# Side-chain requirements of a minibinder against a DUF86 protein

A proline stands just beyond the last helix of the target, a DUF86 domain-containing protein from Alphaproteobacteria, presenting its ring beside a patch of leucines.

Target sequence: MSSSFPRARFADIIDNAEAIEFYLRGIDRAAFARDRMRKDAVERCLERISEAARRIGPLAAELFPDVDWSAVRGFGNIARHEYERVSADVIWRIATLELPPVTDAARRALSLLPDDPT

Starting 70-residue minibinder: MDIEELVKKYFKEAKKAAKELKLSEEEEFILKIEVAVKIAKNEDNAEKYVLEFLAEIKRKVIKENKKENQ

A model of the two together, with the target as the first chain:
Amino acid sequence: MSSSFPRARFADIIDNAEAIEFYLRGIDRAAFARDRMRKDAVERCLERISEAARRIGPLAAELFPDVDWSAVRGFGNIARHEYERVSADVIWRIATLELPPVTDAARRALSLLPDDPT
Amino acid sequence: MDIEELVKKYFKEAKKAAKELKLSEEEEFILKIEVAVKIAKNEDNAEKYVLEFLAEIKRKVIKENKKENQ
Repeated sequence: MSSSFPRARFADIIDNAEAIEFYLRGIDRAAFARDRMRKDAVERCLERISEAARRIGPLAAELFPDVDWSAVRGFGNIARHEYERVSADVIWRIATLELPPVTDAARRALSLLPDDPT
Repeated sequence: MDIEELVKKYFKEAKKAAKELKLSEEEEFILKIEVAVKIAKNEDNAEKYVLEFLAEIKRKVIKENKKENQ
């Protein structure tokens, strides 16, 4: 069953996705690949997105079955175990191609869900 | 009607049903979550599926109450 606070968890996805957008503004893949600090920041945001998705649980797929939530829950694994060996290309692809539909779904969730309990 | 207005309309219906059936605040929250799922899955015909769902819940709770009163 889903978290007691699903709106907050979807908001966490949005907040971290927007941070990633800010970190990537105005740079290309080559510049990103050379910027270890920016890469670390993006990876940390992806870890937080994965944790939020895990806490939402099956409700995410019930609301948005076209999003691959199993993949979303895996985004953060890169940061935890193979950080030093992860290709900047993989992180760039997740952040720029795979993440936007997840962010769109999370924004729609805020329109669909009741207020979280107090 | 946009999705936010649709959701607010049927959350009012869910709250009304919860009061009629004397559901707890937690049960009302769960009911609203289920309404949100019905709306998400049936955007073109959300009203039909939401109202049918609420009617089903009312029938189920009324049947449960009759068993307890025997």

That proline, Pro114, initially meets binder residues from helices 1 and 2. Each round applies one or more substitutions to the baseline, the best design so far. All structures and outcomes here come from computation, and none from measurement.

## Round 1. E4H, F29R, A40I, K41R

Binder Glu4 begins hydrogen-bonded to target Ser111, while Phe29 covers target Pro6, Pro114 and Pro117, Ala40 meets Leu63 and Leu112, and Lys41 meets Glu62. The predicted outcome for binding is a decline. The binder adopts another pose, with Ile40 against target Phe75, Ile78 and Ile94 and both new arginines in salt bridges. Its Arg29 pairs with target Asp89 but also approaches the target's own Arg29, a possible source of repulsion.

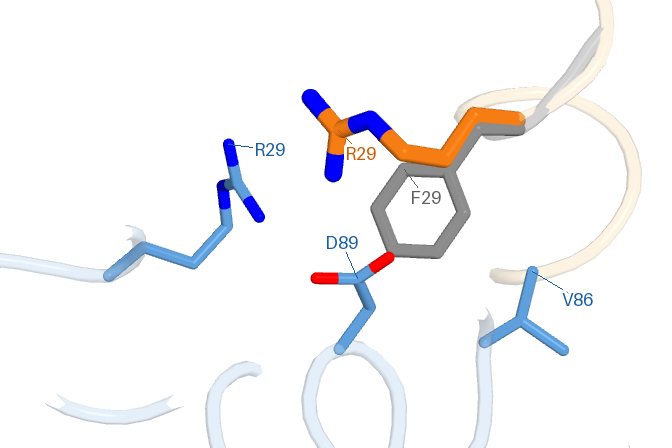
F29R near target Arg29, Val86 and Asp89, with the old binder overlaid on the new pose (old side chain gray, new orange, target residues blue). These views use one predicted model apiece and draw its polar contacts as dashes; the discussion ignores those that don't recur across predictions.

## Round 2. I3P, F11L, F29L, K32Y

Binder Ile3 rests on target Leu112, and Phe11, Phe29 and Lys32 surround target Pro114. In silico, these substitutions should sharply lower affinity. No reliable binding mode emerges. Proline may disturb helix 1 while the leucines supply less surface than the rings they replace, but these effects cannot be separated.

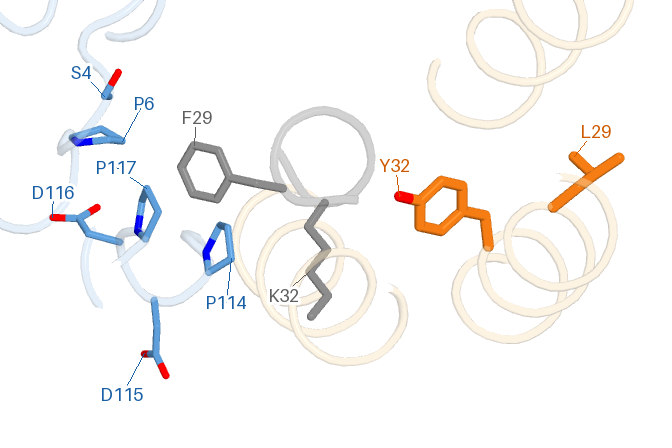
F29L and K32Y, overlaid on the baseline pose, near target Pro6, Pro114 and Pro117.

## Round 3. I30Q

Ile30, on binder helix 2, has no lasting contact with the target. Predicted affinity improves over the baseline, and I30Q is carried forward. Gln30 has no lasting contact either, so contacts do not explain the gain; a polar side chain may simply suit this position better.

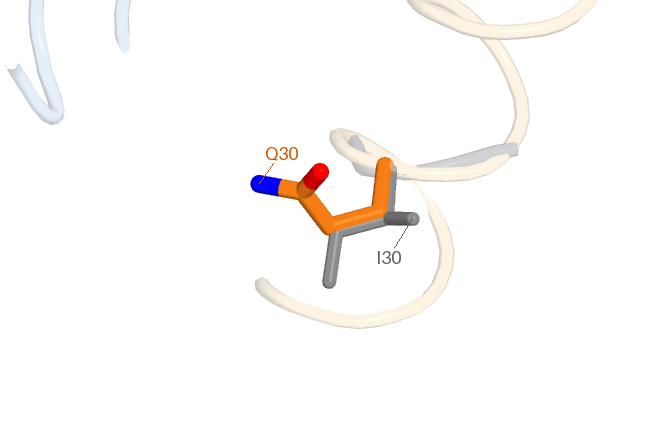
I30Q, with no target residue near enough to draw.

## Round 4. K58R

Lys58, on binder helix 3 and outside the interface, becomes arginine. The computed outcome for binding is essentially no change, and the baseline stands. Arg58 keeps the positive charge and likewise stays clear of the target.

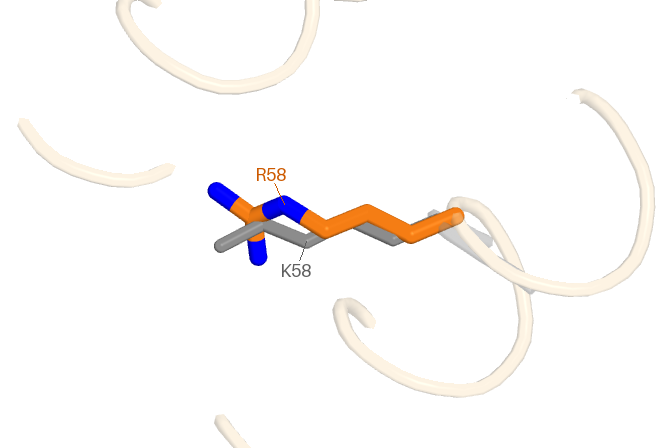
K58R, with no target residue in range.

## Round 5. I3T, E4D, F29L, A36I

Binder Ile3 meets target Leu112, and Phe29 the target prolines. Binder Glu4 only grazes target Ser111, as Ala36 does Leu63, Leu112 and Leu113. In silico, the set should greatly reduce affinity. The binder can no longer be placed with confidence. Losing the ring at 29 and crowding position 36 are both plausible causes.

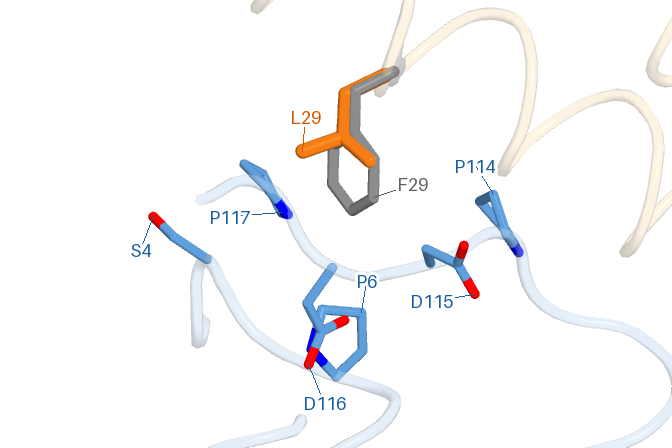
F29L, overlaid on the baseline pose, near target Pro6, Pro114 and Pro117.

## Round 6. E13K, E34R, A36S, K60E

Of these binder residues, only Ala36 on helix 2 reaches the target, brushing its leucine patch. Modelled affinity improves over the baseline, and all four substitutions are kept.

Arg34 forms a salt bridge with target Glu62. Ser36 hydrogen-bonds to the backbone of target Leu112 and lies against Leu113, adding a polar interaction with little extra bulk. These contacts probably contribute, although neither is isolated from the charge reversals at 13 and 60, which remain off the interface.

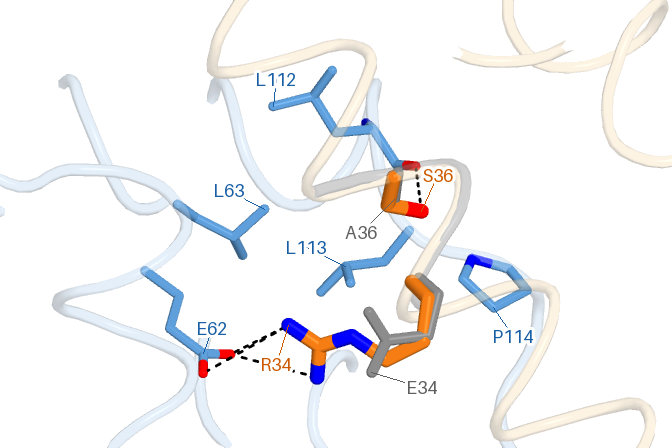
A36S and E34R with target Glu62, Leu63, Leu112, Leu113 and Pro114.

## Round 7. F29I

Phe29, on binder helix 2, spans target Pro6, Pro114 and Pro117 and here becomes isoleucine. The predicted result is a decline in binding. Ile29 holds only Pro117, and new contacts from binder Ile33 and Ser36 to the target leucines do not compensate. Flat aromatic faces stack well against proline rings, an arrangement that a branched aliphatic side chain probably cannot reproduce.

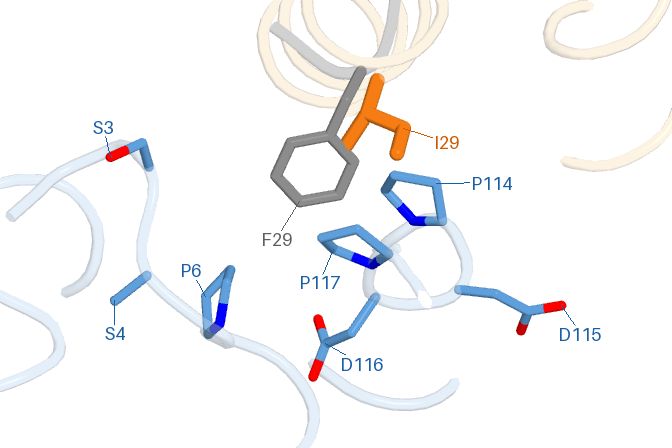
F29I with target Pro6, Pro114 and Pro117.

## Round 8. D2T, F11T, F29Y, N45P

Binder Phe11 lies against target Leu113 and Pro114, and Phe29 against the prolines; Asp2 and Asn45 occupy binder loops off the interface. In silico, affinity should fall steeply. Thr11 loses touch with the target, while Tyr29 keeps Pro114 and Pro117 but not Pro6. The lost hydrophobic cover at 11 is a likely cost, though the loop substitutions could also matter.

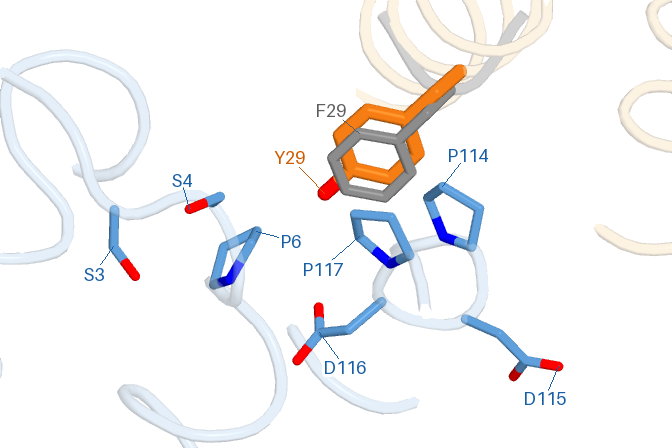
F29Y with target Pro6, Pro114 and Pro117.

## Round 9. K9I, F29W, R34K, K67E

Binder Phe29 covers the target prolines and Arg34 pairs with target Glu62, whereas Lys9 and Lys67 have no regular target partner. Predicted affinity is roughly retained, and the baseline stays.

Trp29 keeps the proline contacts, reaches target Ser4 and hydrogen-bonds to the backbone of Asp115. Lys34 loses the salt bridge, while binder Lys41 settles against Glu62. Gains and losses may cancel, or each may be small.

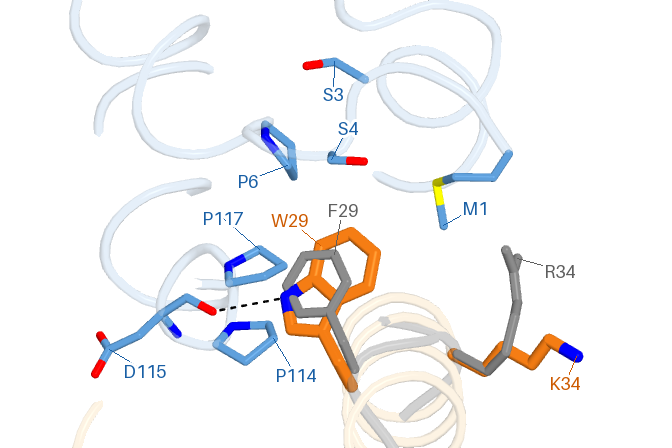
F29W and R34K with target Ser4, Pro6, Pro114, Asp115 and Pro117.

## Round 10. I33S

Ile33, a turn along binder helix 2 from Phe29, contacts target Leu59 and Pro114. The computed outcome of replacing it with serine is a large decline in binding. Ser33 only skims Pro114 and no longer reaches Leu59. Since nothing else is substituted, the loss belongs to this position, probably because a small polar group leaves a hydrophobic space unfilled.

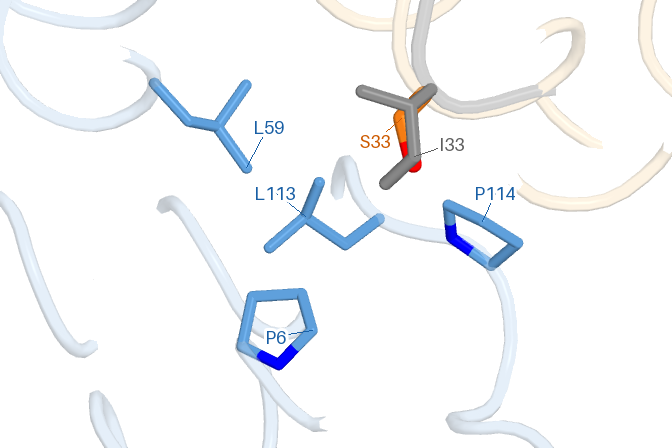
I33S with target Pro6, Leu59, Leu113 and Pro114.

## Round 11. K67E

Lys67 lies near the end of binder helix 3, with no stable target contact. In silico, reversing its charge should not appreciably alter affinity, and the substitution is not kept. Glu67 also stays off the target; an added contact between binder Phe29 and target Asp116 brings no evident benefit.

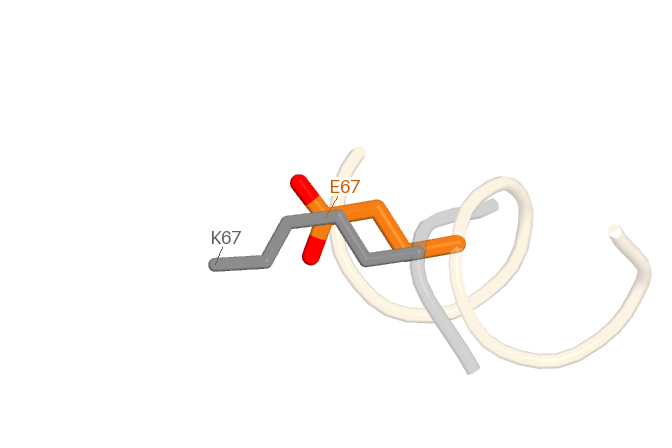
K67E, with no target residue close enough to show.

## Round 12. I3A, V7A, F11L, K32Q

On binder helix 1, Ile3 and Val7 meet target Leu112 and Phe11 meets Leu113 and Pro114; binder Lys32 also touches Pro114. Modelled affinity stays near that of the baseline, which is retained.

Ala7, Leu11 and Gln32 keep their predecessors' partners. Ala3 makes only glancing contact, and a salt bridge from binder Glu43 to target Arg108 disappears. Helix 1 apparently tolerates smaller nonpolar side chains, which makes F11L an unlikely sole cause of the loss in round 2.

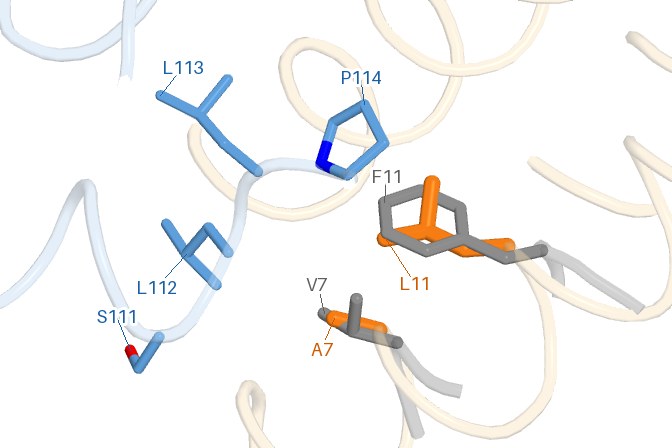
F11L and V7A with target Ser111, Leu112, Leu113 and Pro114.

## Round 13. F29Y

A hydroxyl is added to binder Phe29, the ring over target Pro6, Pro114 and Pro117. The predicted outcome for binding is about the same, so phenylalanine stays. Tyr29 gives up Pro6 but keeps Pro114 and Pro117. Set beside Ile29, this suggests that a ring on Pro114 matters more than reaching Pro6. It also indicates that the loss in round 8 involves the other substitutions made there.

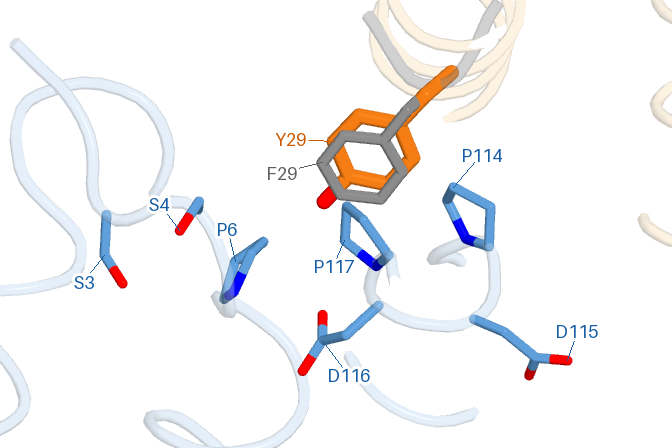
F29Y beside target Pro6, Pro114 and Pro117.

## Round 14. I3F, S36V, V37Y, K41Y

Binder Ile3 touches target Leu112, to whose backbone Ser36 hydrogen-bonds. Binder Val37 sits on target Glu62 and Leu63, and Lys41 brushes Glu62. In silico, the set should lower affinity severely. No dependable pose is found. Valine lacks the serine hydroxyl, and the new aromatic rings may overcrowd the surface, but no single cause is established.

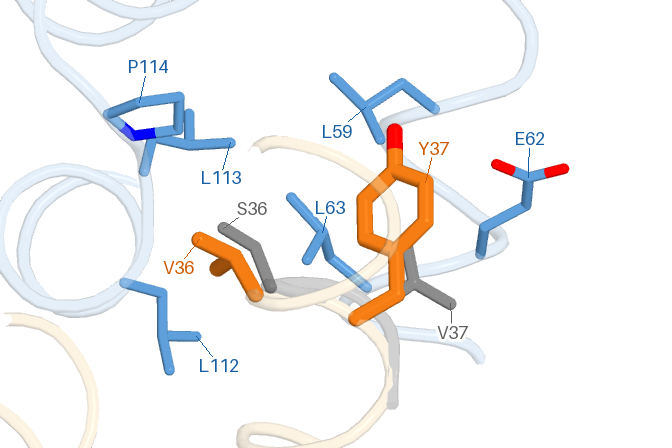
V37Y and S36V, overlaid on the baseline pose, near target Glu62, Leu63, Leu112 and Leu113.

## Round 15. Y10H, E27Q, N45K, I57V

These binder positions are spread over all three helices and a loop, and none consistently touches the target. Predicted affinity improves over the baseline, and the whole set is carried forward. The new residues also stay off the interface, leaving the gain unexplained by their contacts. Altered helix packing or overall charge might be responsible.

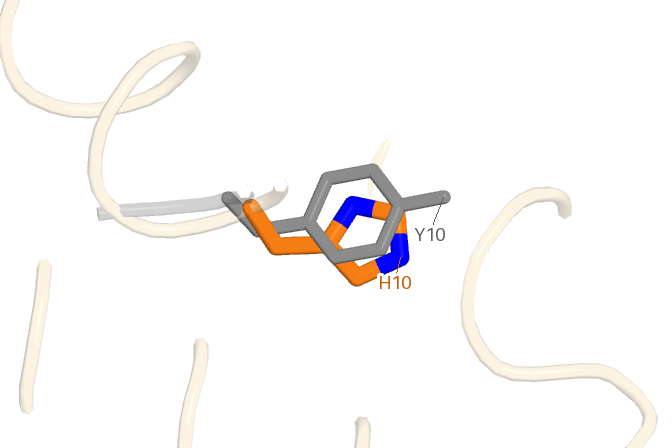
Y10H, with no target residue near enough to draw.

## Round 16. F29I, K32R, R34M, V37S

Along binder helix 2, Phe29 and Lys32 flank target Pro114, Arg34 pairs with target Glu62, and Val37 covers Glu62 and Leu63. The computed outcome is a large decline in binding, with no credible complex. F29I is already unfavorable alone, and removing the charge at 34 and the nonpolar surface at 37 may compound it.

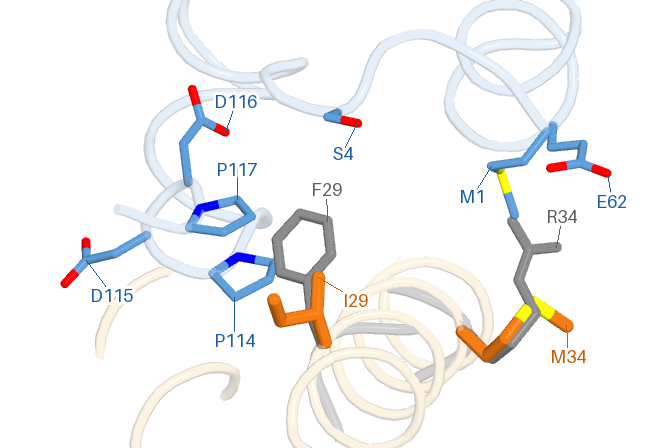
F29I and R34M, overlaid on the baseline pose, near target Glu62, Pro114 and Pro117.

## Round 17. L31I

Leu31 belongs to binder helix 2 but does not engage the target. In silico, its isomer should leave affinity about the same, and the baseline is unchanged. Ile31 is similarly uninvolved, and a contact gained between binder Ala40 and target Leu112 makes no clear difference.

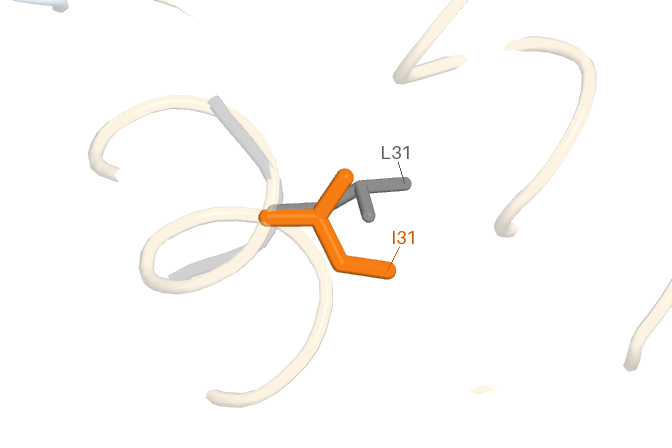
L31I, with no target residue in range.

## Round 18. F11A, I33L, R34W, I39E

Binder Phe11 and Ile33 both touch target Pro114, Arg34 pairs with target Glu62, and Ile39 lies on target Leu112. Predicted affinity is greatly diminished against the baseline, and the binder's placement becomes uncertain. The set shrinks or reshapes the cover on Pro114, removes a salt-bridge partner and puts a charge beside a leucine, any of which could contribute.

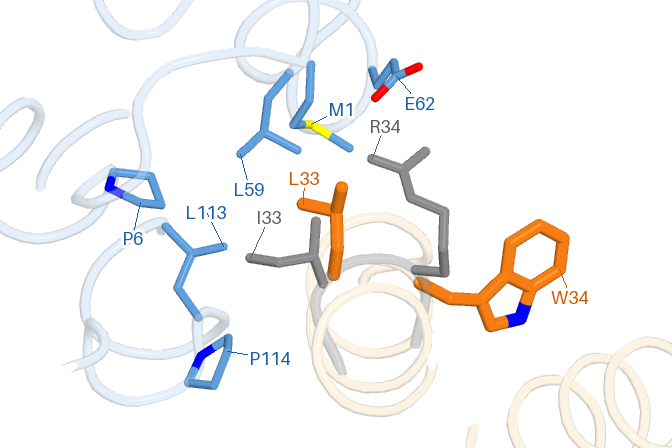
I33L and R34W, overlaid on the baseline pose, near target Leu59, Glu62 and Pro114.

## Round 19. Q30F

Binder Gln30, on helix 2, now has faint contact with target Met1. The predicted outcome of substituting phenylalanine is a large decline in binding. No trustworthy pose remains to show why. Since glutamine also outperforms isoleucine, this position at the rim of the interface seems to disfavor bulky hydrophobic groups.

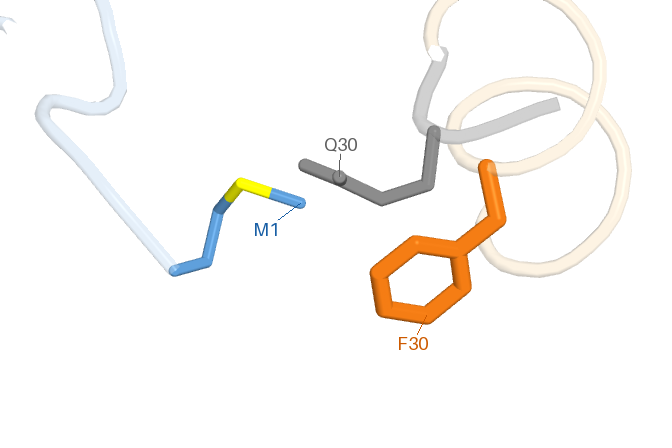
Q30F, overlaid on the baseline pose, near target Met1.

## The resulting design and what the target favors

The best design overall is that of round 15, which carries Y10H, E13K, E27Q, I30Q, E34R, A36S, N45K, I57V and K60E. Its predicted binding is far better than that of the start, and its interface is modelled with confidence.

Final sequence: MDIEELVKKHFKKAKKAAKELKLSEEQEFQLKIRVSVKIAKNEDKAEKYVLEFLAEVKREVIKENKKENQ

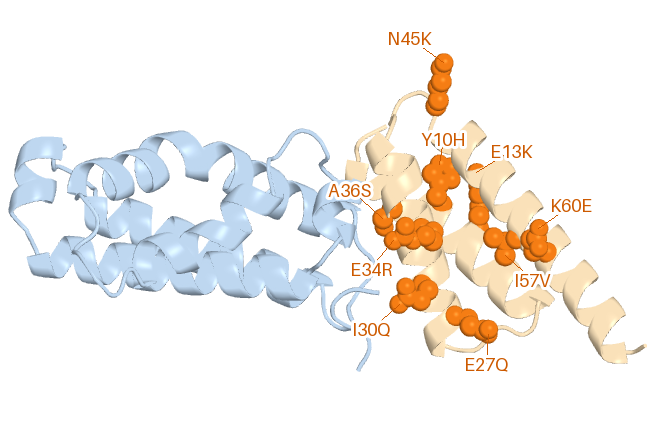
The final complex, with the target pale blue, the binder pale orange and side chains that differ from the start as orange spheres.

The predictions favor an interface carried by binder helix 2 and centred on target Pro114. The clearest evidence comes from single substitutions. Binder position 29 favors an aromatic ring against the target prolines: phenylalanine and tyrosine perform alike, and tryptophan is tolerated in combination. Position 33 favors a hydrophobic side chain, here isoleucine, spanning target Leu59 and Pro114. Position 30 does best with glutamine among the residues tried, despite making little contact.

Evidence from grouped substitutions is less certain. It supports a small hydrogen-bond donor, serine, at binder position 36 facing the backbone of target Leu112, and arginine at 34 facing target Glu62, although that salt bridge, like the one from binder Glu43 to target Arg108, can be lost without a net predicted penalty. Binder Val37, Ile39 and Ala40 provide nonpolar cover for the target leucines. Helix 1 is more forgiving, accepting alanine at 3 and 7 and leucine at 11.

The predictions argue against isoleucine at binder position 29, serine at 33 and bulky hydrophobic residues at 30. More tentatively, they also disfavor other nonaromatic residues at 29, very small residues at 11, branched residues at 36, and large rings or new charges set against the target's leucine patch.